Mutations in an antibody Fv against a SnoaL-like protein

The starting Fv sits on its target, a SnoaL-like protein, mainly through its VL loops, with VH adding salt bridges. All structures and binding outcomes here come from computation, not measurement.

Target: MSTARTVTLEELTRALRDAWDADTCAPEDRPAWSPQNPARGQCITTVLVVHDFLGGELVRGEVHVGGQQVDYHWWNRLADGTEIDLTREQFGADELVTGRQMVERPTGPHRVEREYERLSTRVLDRLDAADDPKTR

Starting Fv: VH: EVQLLESGGGLVQPGGSLRLTCATSGFTFSSFSMSWVRQAPGKGLEWVSSYSNTDDDIYYADSVKGRFTISRDNSKSTLSLHMNSLRAEDSALYFCAKSGGDKGKRGTIVSWGQGTLVTVSS VL: DIQMTQSPSTLSASVGDRVTITCRASQSIMFYLAWYQQKPGKAPKLLIYTDTKLESGVPSRFSGSGSGTEFTLTISSLQPDDFATYYCQHDNGEQSTFGQGTKVEIK

Predicted starting complex, target first:
């Protein structure tokens, strides 16, 4: 099944959430990942997979703790202006996301290439399994 | 105090070999990505190779791939660069470099050595 | 490969001047950009990381800005200690690329 088939946001969200694991998050976030917070460290890989299916733009904000920026956060903006932040739940009450900048997706290799490819493969496999008449 | 001390530079003929060594102290060596960055006389900085502490991945600049080998010995807290088939354009001051380990500083060099000079001349 | 192009290559300025150095990427950068200062005969020193964040111990007259393809290092009021060469750097997780450098000289 190719990424060109029609996939609803609901189907994509379910496949992503089921696919998140320690090996699909940014490498520096792997120690902080747990089954109790499966979205932790997933924002970069997730926005790339969402972009594959739904297009649009990548959006970057800042993560602040105690008034100091500690990280960036990534989400998607679709062509119709709708914003999708599937990994916002990763943050605790003390982590404040502010600001926004539109960022064009790079065309070459990137820091999370391996993790993105794992996530993409798992999402495609789950979407294919959901379409299999034997599993409906 | 973080210390990075390069050694092993010198004068070598084209086609020759050298081994550079970076002795480190003042940090938990195995916890950080390490790199070599070079600077030809009067020129800018050029990244040469990195040894990531995550998954032990190794990367090289295209200009040195196949000729240079980076290695690390965590038990001795040393980084090495084995340089073969040296060319005149490899002549440079070679810096040992330590990345930041925290979020936001991966891929960013937070500490540099003083460098060791490699001269490739016939 | 992403190429990083700095401008100007050389800049003459006086103490007290506002100095701006530009680094342009050949394609959009999703991840971190850093700025370094290097004085003759010395190793480089980190100034700015993660595009805009000031490294500990770096004077507040230094600031970074930008995103995507264009990034700027600004020195708000040039001091005698600031005459040096400045480099931007991008790391994409596999390859690292430096700009060619900008030399800031006394006018």
């Amino acid at each position: 099944m190719s990424t060109a088939r029609t996939v609803t946001l609901e189907e994509l969200t379910r496949a992503l959430r089921d696919a998140w694991d320690a090996d699909t998050c940014a490498p520096e976030d792997r120690p902080a990942w747990s089954p109790q917070n499966p979205a932790r460290g997933q924002c970069i890989t997730t926005v790339l997979v969402v972009h594959d299916f739904l297009g649009g733009e990548l959006v970057r904000g800042e993560v602040h703790v105690g008034g100091q920026q500690v990280d960036y956060h990534w989400w998607n903006r679709l062509a119709d202006g709708t914003e999708i932040d599937l990994t916002r739940e990763q943050f605790g009450a003390d982590e404040l996301v502010t600001g926004r900048q539109m960022v064009e997706r790079p065309t070459g290799p990137h820091r999370v290439e391996r993790e993105y490819e794992r996530l993409s493969t798992r999402v495609l496999d789950r979407l294919d399994a959901a379409d299999d008449p034997k599993t409906r | 105090e973080v210390q990075l001390l390069e050694s092993g530079g010198g004068l070598v003929q084209p086609g020759g070999s050298l081994r550079l060594t970076c002795a480190t102290s003042g940090f938990t060596f195995s916890s950080f990505s390490m790199s070599w960055v070079r600077q030809a006389p009067g020129k800018g900085l050029e990244w040469v190779s990195s040894y990531s502490n995550t998954d032990d991945d190794i990367y090289y600049a295209d200009s040195v791939k196949g000729r240079f080998t980076i290695s690390r010995d965590n038990s001795k807290s040393t980084l090495s660069l084995h340089m073969n088939s040296l060319r005149a354009e490899d002549s440079a001051l070679y810096f040992c470099a330590k990345s930041g380990g925290d979020k936001g500083k991966r891929g960013t060099i937070v500490s540099w050595g003083q460098g060791t000079l490699v001269t490739v001349s016939s | 490969d992403i190429q990083m192009t700095q401008s100007p290559s050389t800049l003459s300025a006086s103490v007290g001047d506002r100095v701006t150095i530009t680094c342009r990427a050949s394609q959009s950068i999703m991840f971190y950009l850093a700025w370094y200062q290097q004085k003759p005969g010395k190793a480089p020193k980190l100034l700015i990381y993660t595009d805009t964040k000031l490294e500990s111990g770096v004077p507040s007259r230094f600031s970074g800005s930008g995103s995507g393809t264009e990034f700027t290092l600004t020195i708000s009021s040039l001091q005698p200690d600031d005459f040096a060469t400045y480099y931007c750097q991008h790391d994409n997780g596999e390859q690292s690329t430096f700009g060619q450098g900008t030399k800031v000289e006394i006018k």

Numbering is sequential along each chain, and residues without a VH or VL label belong to the target. CDR-L1 lays VL Met30 and VL Phe31 on a largely hydrophobic patch that includes Ile44, Leu58 and Trp74. CDR-L2 meets Tyr72, while VH Lys103 pairs with Asp29 and Asp71.

1. We change VH aspartate 57 to glutamate and VL aspartate 51 to tyrosine. The first aspartate pairs with Arg114; the second pairs with Arg60 and hydrogen-bonds to Tyr72. The variant is predicted to bind far more loosely than the parent and is dropped. No reliable pose emerges. Losing the charge opposite Arg60 may matter, but neither mutation is tested alone.

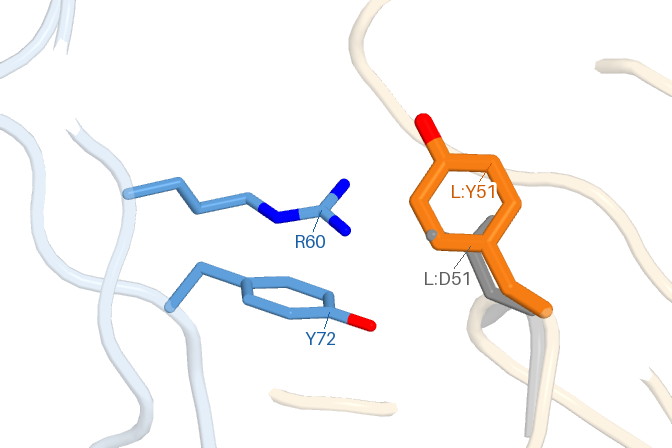
VL aspartate 51 to tyrosine beside Arg60 and Tyr72, with the old side chain gray, the new orange and the target blue. Each close-up shows one of several predicted models, with close polar atoms joined by dashes; some don't hold up in repeat predictions, and the text doesn't count them.

2. VL serine 28 to valine removes a CDR-L1 serine that touches Glu104 and hydrogen-bonds to its backbone. In modelled binding this variant roughly matches the parent, which stays. Valine rests against Val103, perhaps trading a polar contact for a hydrophobic one of similar worth.

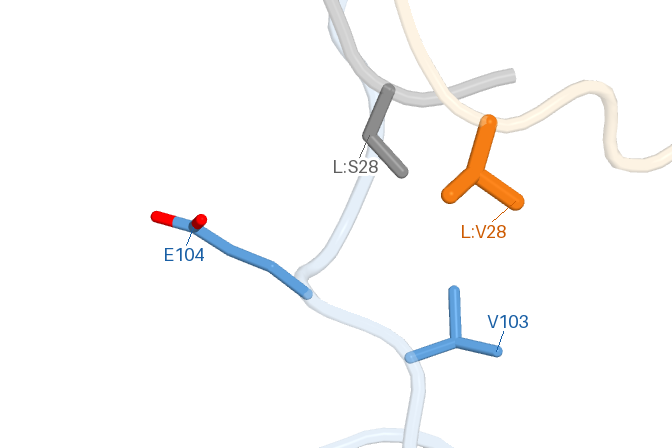
VL serine 28 to valine, with Val103 and Glu104.

3. Here we pair VL phenylalanine 31 to tryptophan with VL tyrosine 32 to phenylalanine. The original phenylalanine contacts Ile44, His110 and Arg111; the tyrosine touches Tyr72 and hydrogen-bonds to Arg111. The pair is predicted to reduce affinity and is discarded. The pose is uncertain, so added bulk and the missing hydroxyl are only candidate explanations.

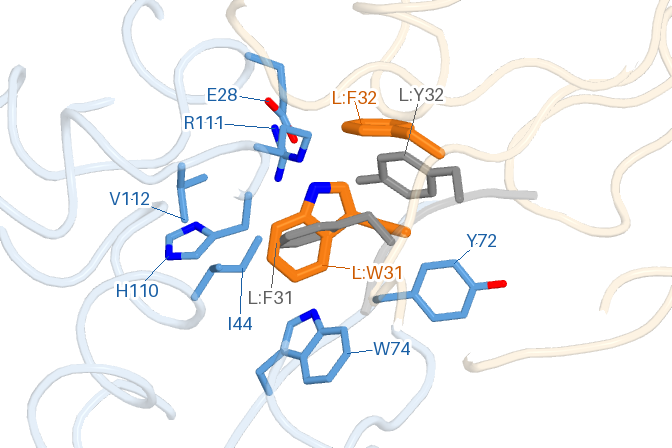
VL phenylalanine 31 to tryptophan and VL tyrosine 32 to phenylalanine, near Ile44, Tyr72 and Arg111.

4. VL isoleucine 29 to arginine replaces a CDR-L1 residue that only grazes Val103. The prediction is a much looser binder, with no dependable pose, so the parent stays. With so little target contact, the isoleucine may serve to support its own loop.

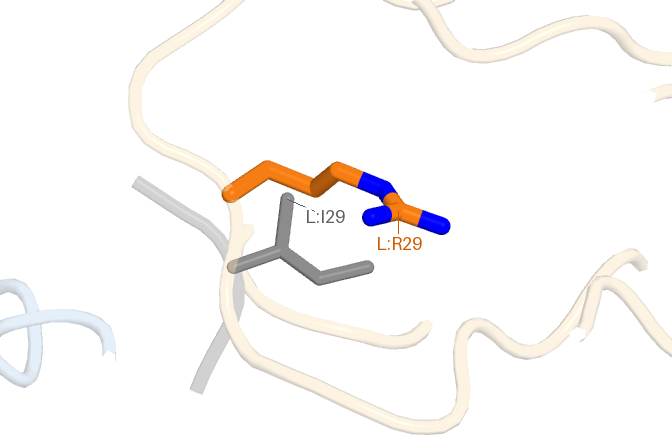
VL isoleucine 29 to arginine, with no target residue near enough to draw.

5. VL isoleucine 29 to methionine keeps that same position, at the edge of Val103, hydrophobic. This variant underperforms the parent in predicted binding, less severely than arginine, and also lacks a trustworthy pose. Isoleucine stays; its branched shape may matter as well as its hydrophobicity.

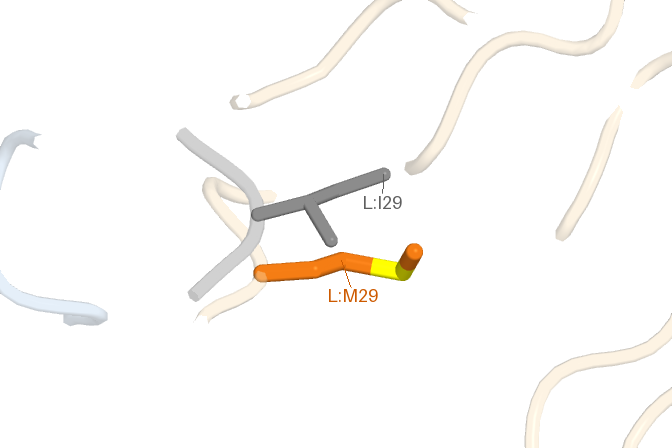
VL isoleucine 29 to methionine, with no target residue in range.

6. VL glycine 93 to arginine adds a side chain where CDR-L3 just brushes Arg111. It is predicted to enhance affinity, and the variant becomes the parent. The arginine lies against Pro27 and Arg111, hydrogen-bonds to the Arg111 backbone and forms a salt bridge with Glu115. These gains apparently outweigh the like charge of nearby Arg114 and a lost backbone bond from VL Asn92.

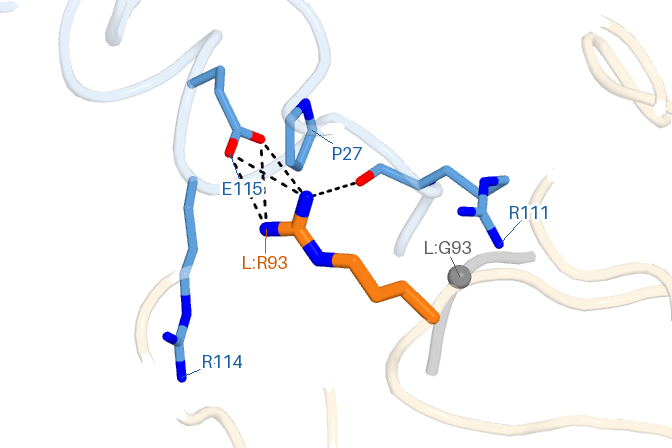
VL glycine 93 to arginine, among Pro27, Arg111, Arg114 and Glu115.

7. In CDR-H3 we change VH glycine 104 to leucine and VH arginine 106 to glycine. The original glycine has no lasting contact, and the arginine leans on Glu28. The model gives a tighter binder, and both mutations carry forward. Leucine covers the strand from Gln69 to Tyr72, while the new glycine scarcely meets the target. The added packing plausibly helps, though the two effects cannot be separated.

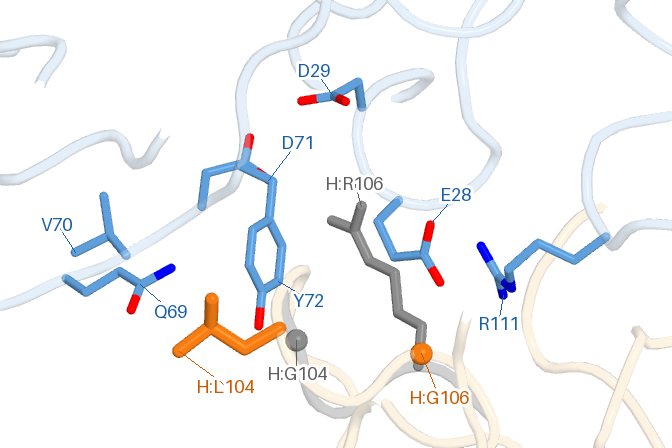
VH glycine 104 to leucine and VH arginine 106 to glycine, near Glu28 and Gln69 through Tyr72.

8. VL arginine 93 to tyrosine replaces the side chain engaging Pro27, Arg111 and Glu115. The variant falls short of the parent in computed binding, so arginine stays. Tyrosine retains only the packing against Arg111, suggesting that bulk cannot replace the salt bridge and hydrogen bond.

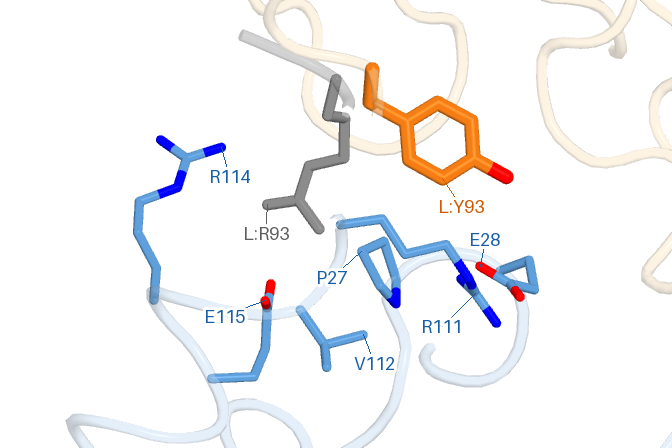
VL arginine 93 to tyrosine, with Pro27, Arg111 and Glu115.

9. VH threonine 54 to serine comes with VL glutamate 94 to leucine. The threonine touches Pro27, and the glutamate pairs with Arg114. Predicted affinity is about preserved, and the parent stays. Both contacts largely vanish, so they seem dispensable, perhaps partly because Arg114 has another partner in VH Asp57.

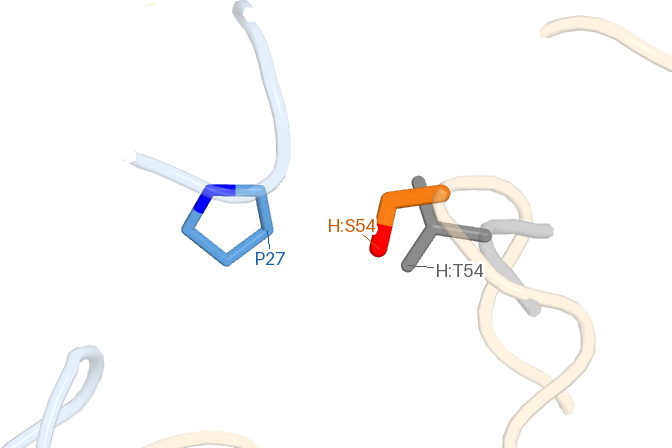
VH threonine 54 to serine, beside Pro27.

10. We change VL serine 28 to arginine and VL lysine 53 to tyrosine. In this parent the serine hydrogen-bonds with Thr107 and Gly108; the lysine pairs with Glu62 and contacts Gln69 and Tyr72. The variant is expected to bind more tightly and becomes the parent. Arginine lies along the target loop, adding a salt bridge to Glu104 and a hydrogen bond to the Arg105 backbone. Tyrosine hydrogen-bonds to Glu62 and packs against it, Gln69 and Tyr72. Either site, or both, could supply the gain.

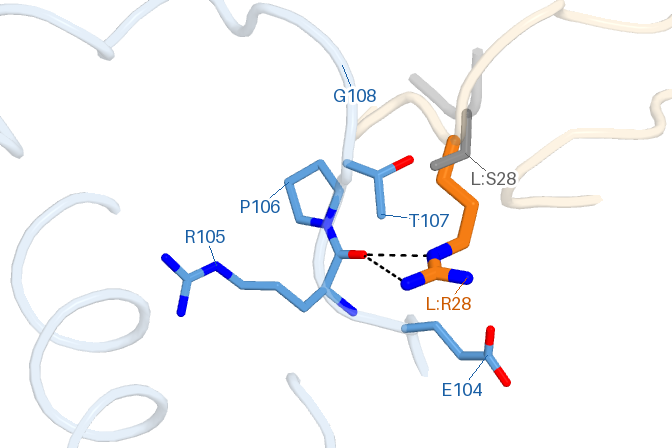
VL serine 28 to arginine, along Glu104 through Gly108.

11. VH leucine 104 to arginine accompanies VL arginine 93 to tyrosine, replacing the leucine over Gln69 through Tyr72 and the partner of Glu115. Predicted binding falls far below the parent's, and neither is kept. The new arginine holds most strand contacts but not Asp71. The Glu115 bridge disappears, as does one between VL Asp91 and Arg111. Tyrosine alone costs less in variant 8, hinting that both mutations hurt.

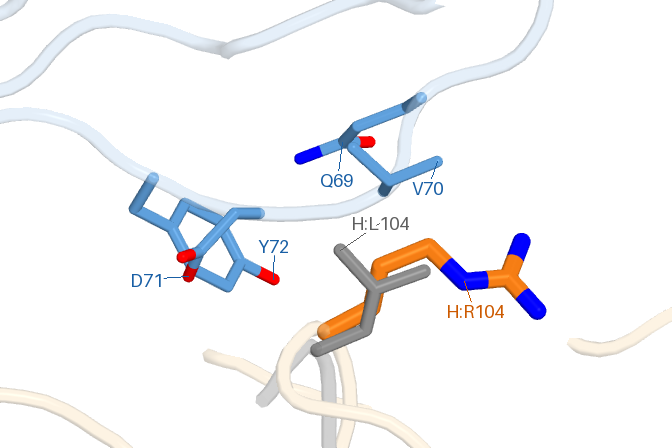
VH leucine 104 to arginine, over Gln69, Val70, Asp71 and Tyr72.

12. Next come VL tyrosine 53 to tryptophan and VL asparagine 92 to tyrosine. The original residues hydrogen-bond to Glu62 and the Pro109 backbone, respectively. The pair is predicted to reduce affinity sharply and is dropped. The Fv adopts a different pose, with tryptophan against Leu58, Pro106 and His110 and the new tyrosine making no steady contact. The original arrangement may not accommodate one or both larger rings.

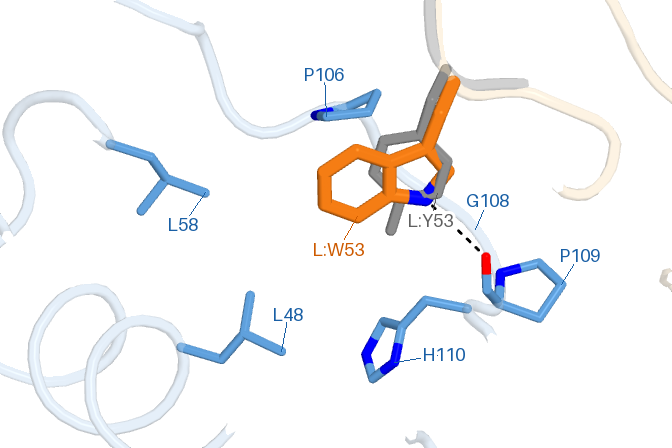
VL tyrosine 53 to tryptophan near Leu58, Pro106 and His110, with the parent laid onto the new pose.

13. We combine VL arginine 28 to asparagine with VL methionine 30 to isoleucine. The arginine pairs with Glu104, and the methionine reaches Ile44, Trp74 and Pro106. The modelled result is a looser binder, so the parent stays. Asparagine loses Glu104 and Gly108, and isoleucine loses Ile44, suggesting that reach matters at one or both sites.

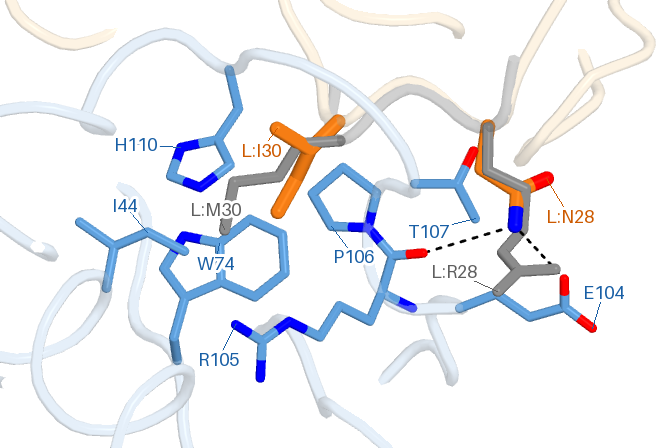
VL arginine 28 to asparagine and VL methionine 30 to isoleucine, near Ile44, Trp74, Glu104 and Pro106.

14. VL asparagine 92 to aspartate alters a residue that touches Pro109 and His110 and hydrogen-bonds to the Pro109 backbone. The variant is about level with the parent in predicted binding and is not adopted. Aspartate keeps the packing without the bond, so size may count for more here.

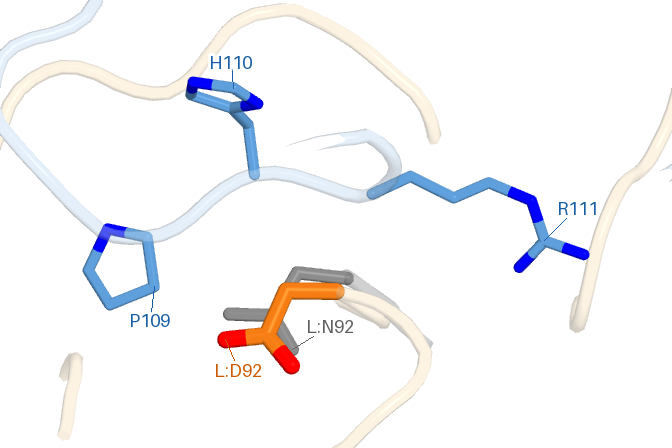
VL asparagine 92 to aspartate, with Pro109, His110 and Arg111.

15. VL methionine 30 to phenylalanine comes with VL arginine 93 to glycine. The methionine sits on the Trp74 patch, and the arginine engages Pro27, Arg111 and Glu115. Together they are predicted to reduce affinity, and the parent stands. Phenylalanine adds Leu58 and His110, while glycine gives up nearly all the arginine's contacts. Variant 6 points to that loss as the likely cause, leaving phenylalanine's own effect unknown.

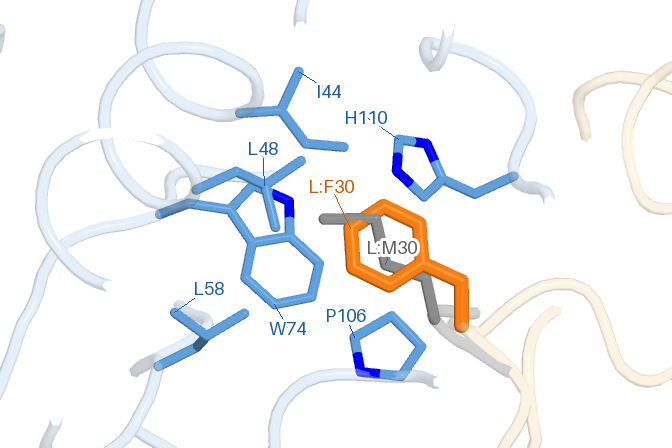
VL methionine 30 to phenylalanine, among Ile44, Leu58, Trp74, Pro106 and His110.

The best design is variant 10, predicted to bind far better than the start, with a confidently modelled interface. Its mutations give VH Leu104, VH Gly106, VL Arg28, VL Tyr53 and VL Arg93.

Final Fv: VH: EVQLLESGGGLVQPGGSLRLTCATSGFTFSSFSMSWVRQAPGKGLEWVSSYSNTDDDIYYADSVKGRFTISRDNSKSTLSLHMNSLRAEDSALYFCAKSGGDKLKGGTIVSWGQGTLVTVSS VL: DIQMTQSPSTLSASVGDRVTITCRASQRIMFYLAWYQQKPGKAPKLLIYTDTYLESGVPSRFSGSGSGTEFTLTISSLQPDDFATYYCQHDNREQSTFGQGTKVEIK

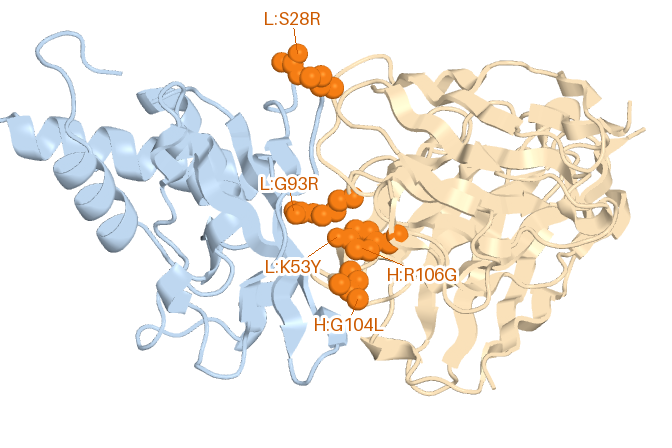
The final complex, with the target pale blue, the Fv pale orange and mutated side chains as orange spheres.

Against this target, the predictions favor long, positive side chains that reach its glutamates: most clearly VL Arg93 for Glu115, and probably VL Arg28 for Glu104. They favor hydrophobic or aromatic cover around Gln69 and Tyr72 from VH Leu104 and VL Tyr53, although each arrives with a second mutation. The modelled interface also rests on hydrophobic VL Met30 and VL Phe31 at Trp74, acidic VL Asp51 at Arg60, and basic VH Lys103 at Asp29 and Asp71. VH 54 and VL 94 appear tolerant. The predictions argue against replacing VL Ile29 or VL Arg93, swapping the aromatics at VL 31 and VL 32 together, or enlarging VL 53 and VL 92 together.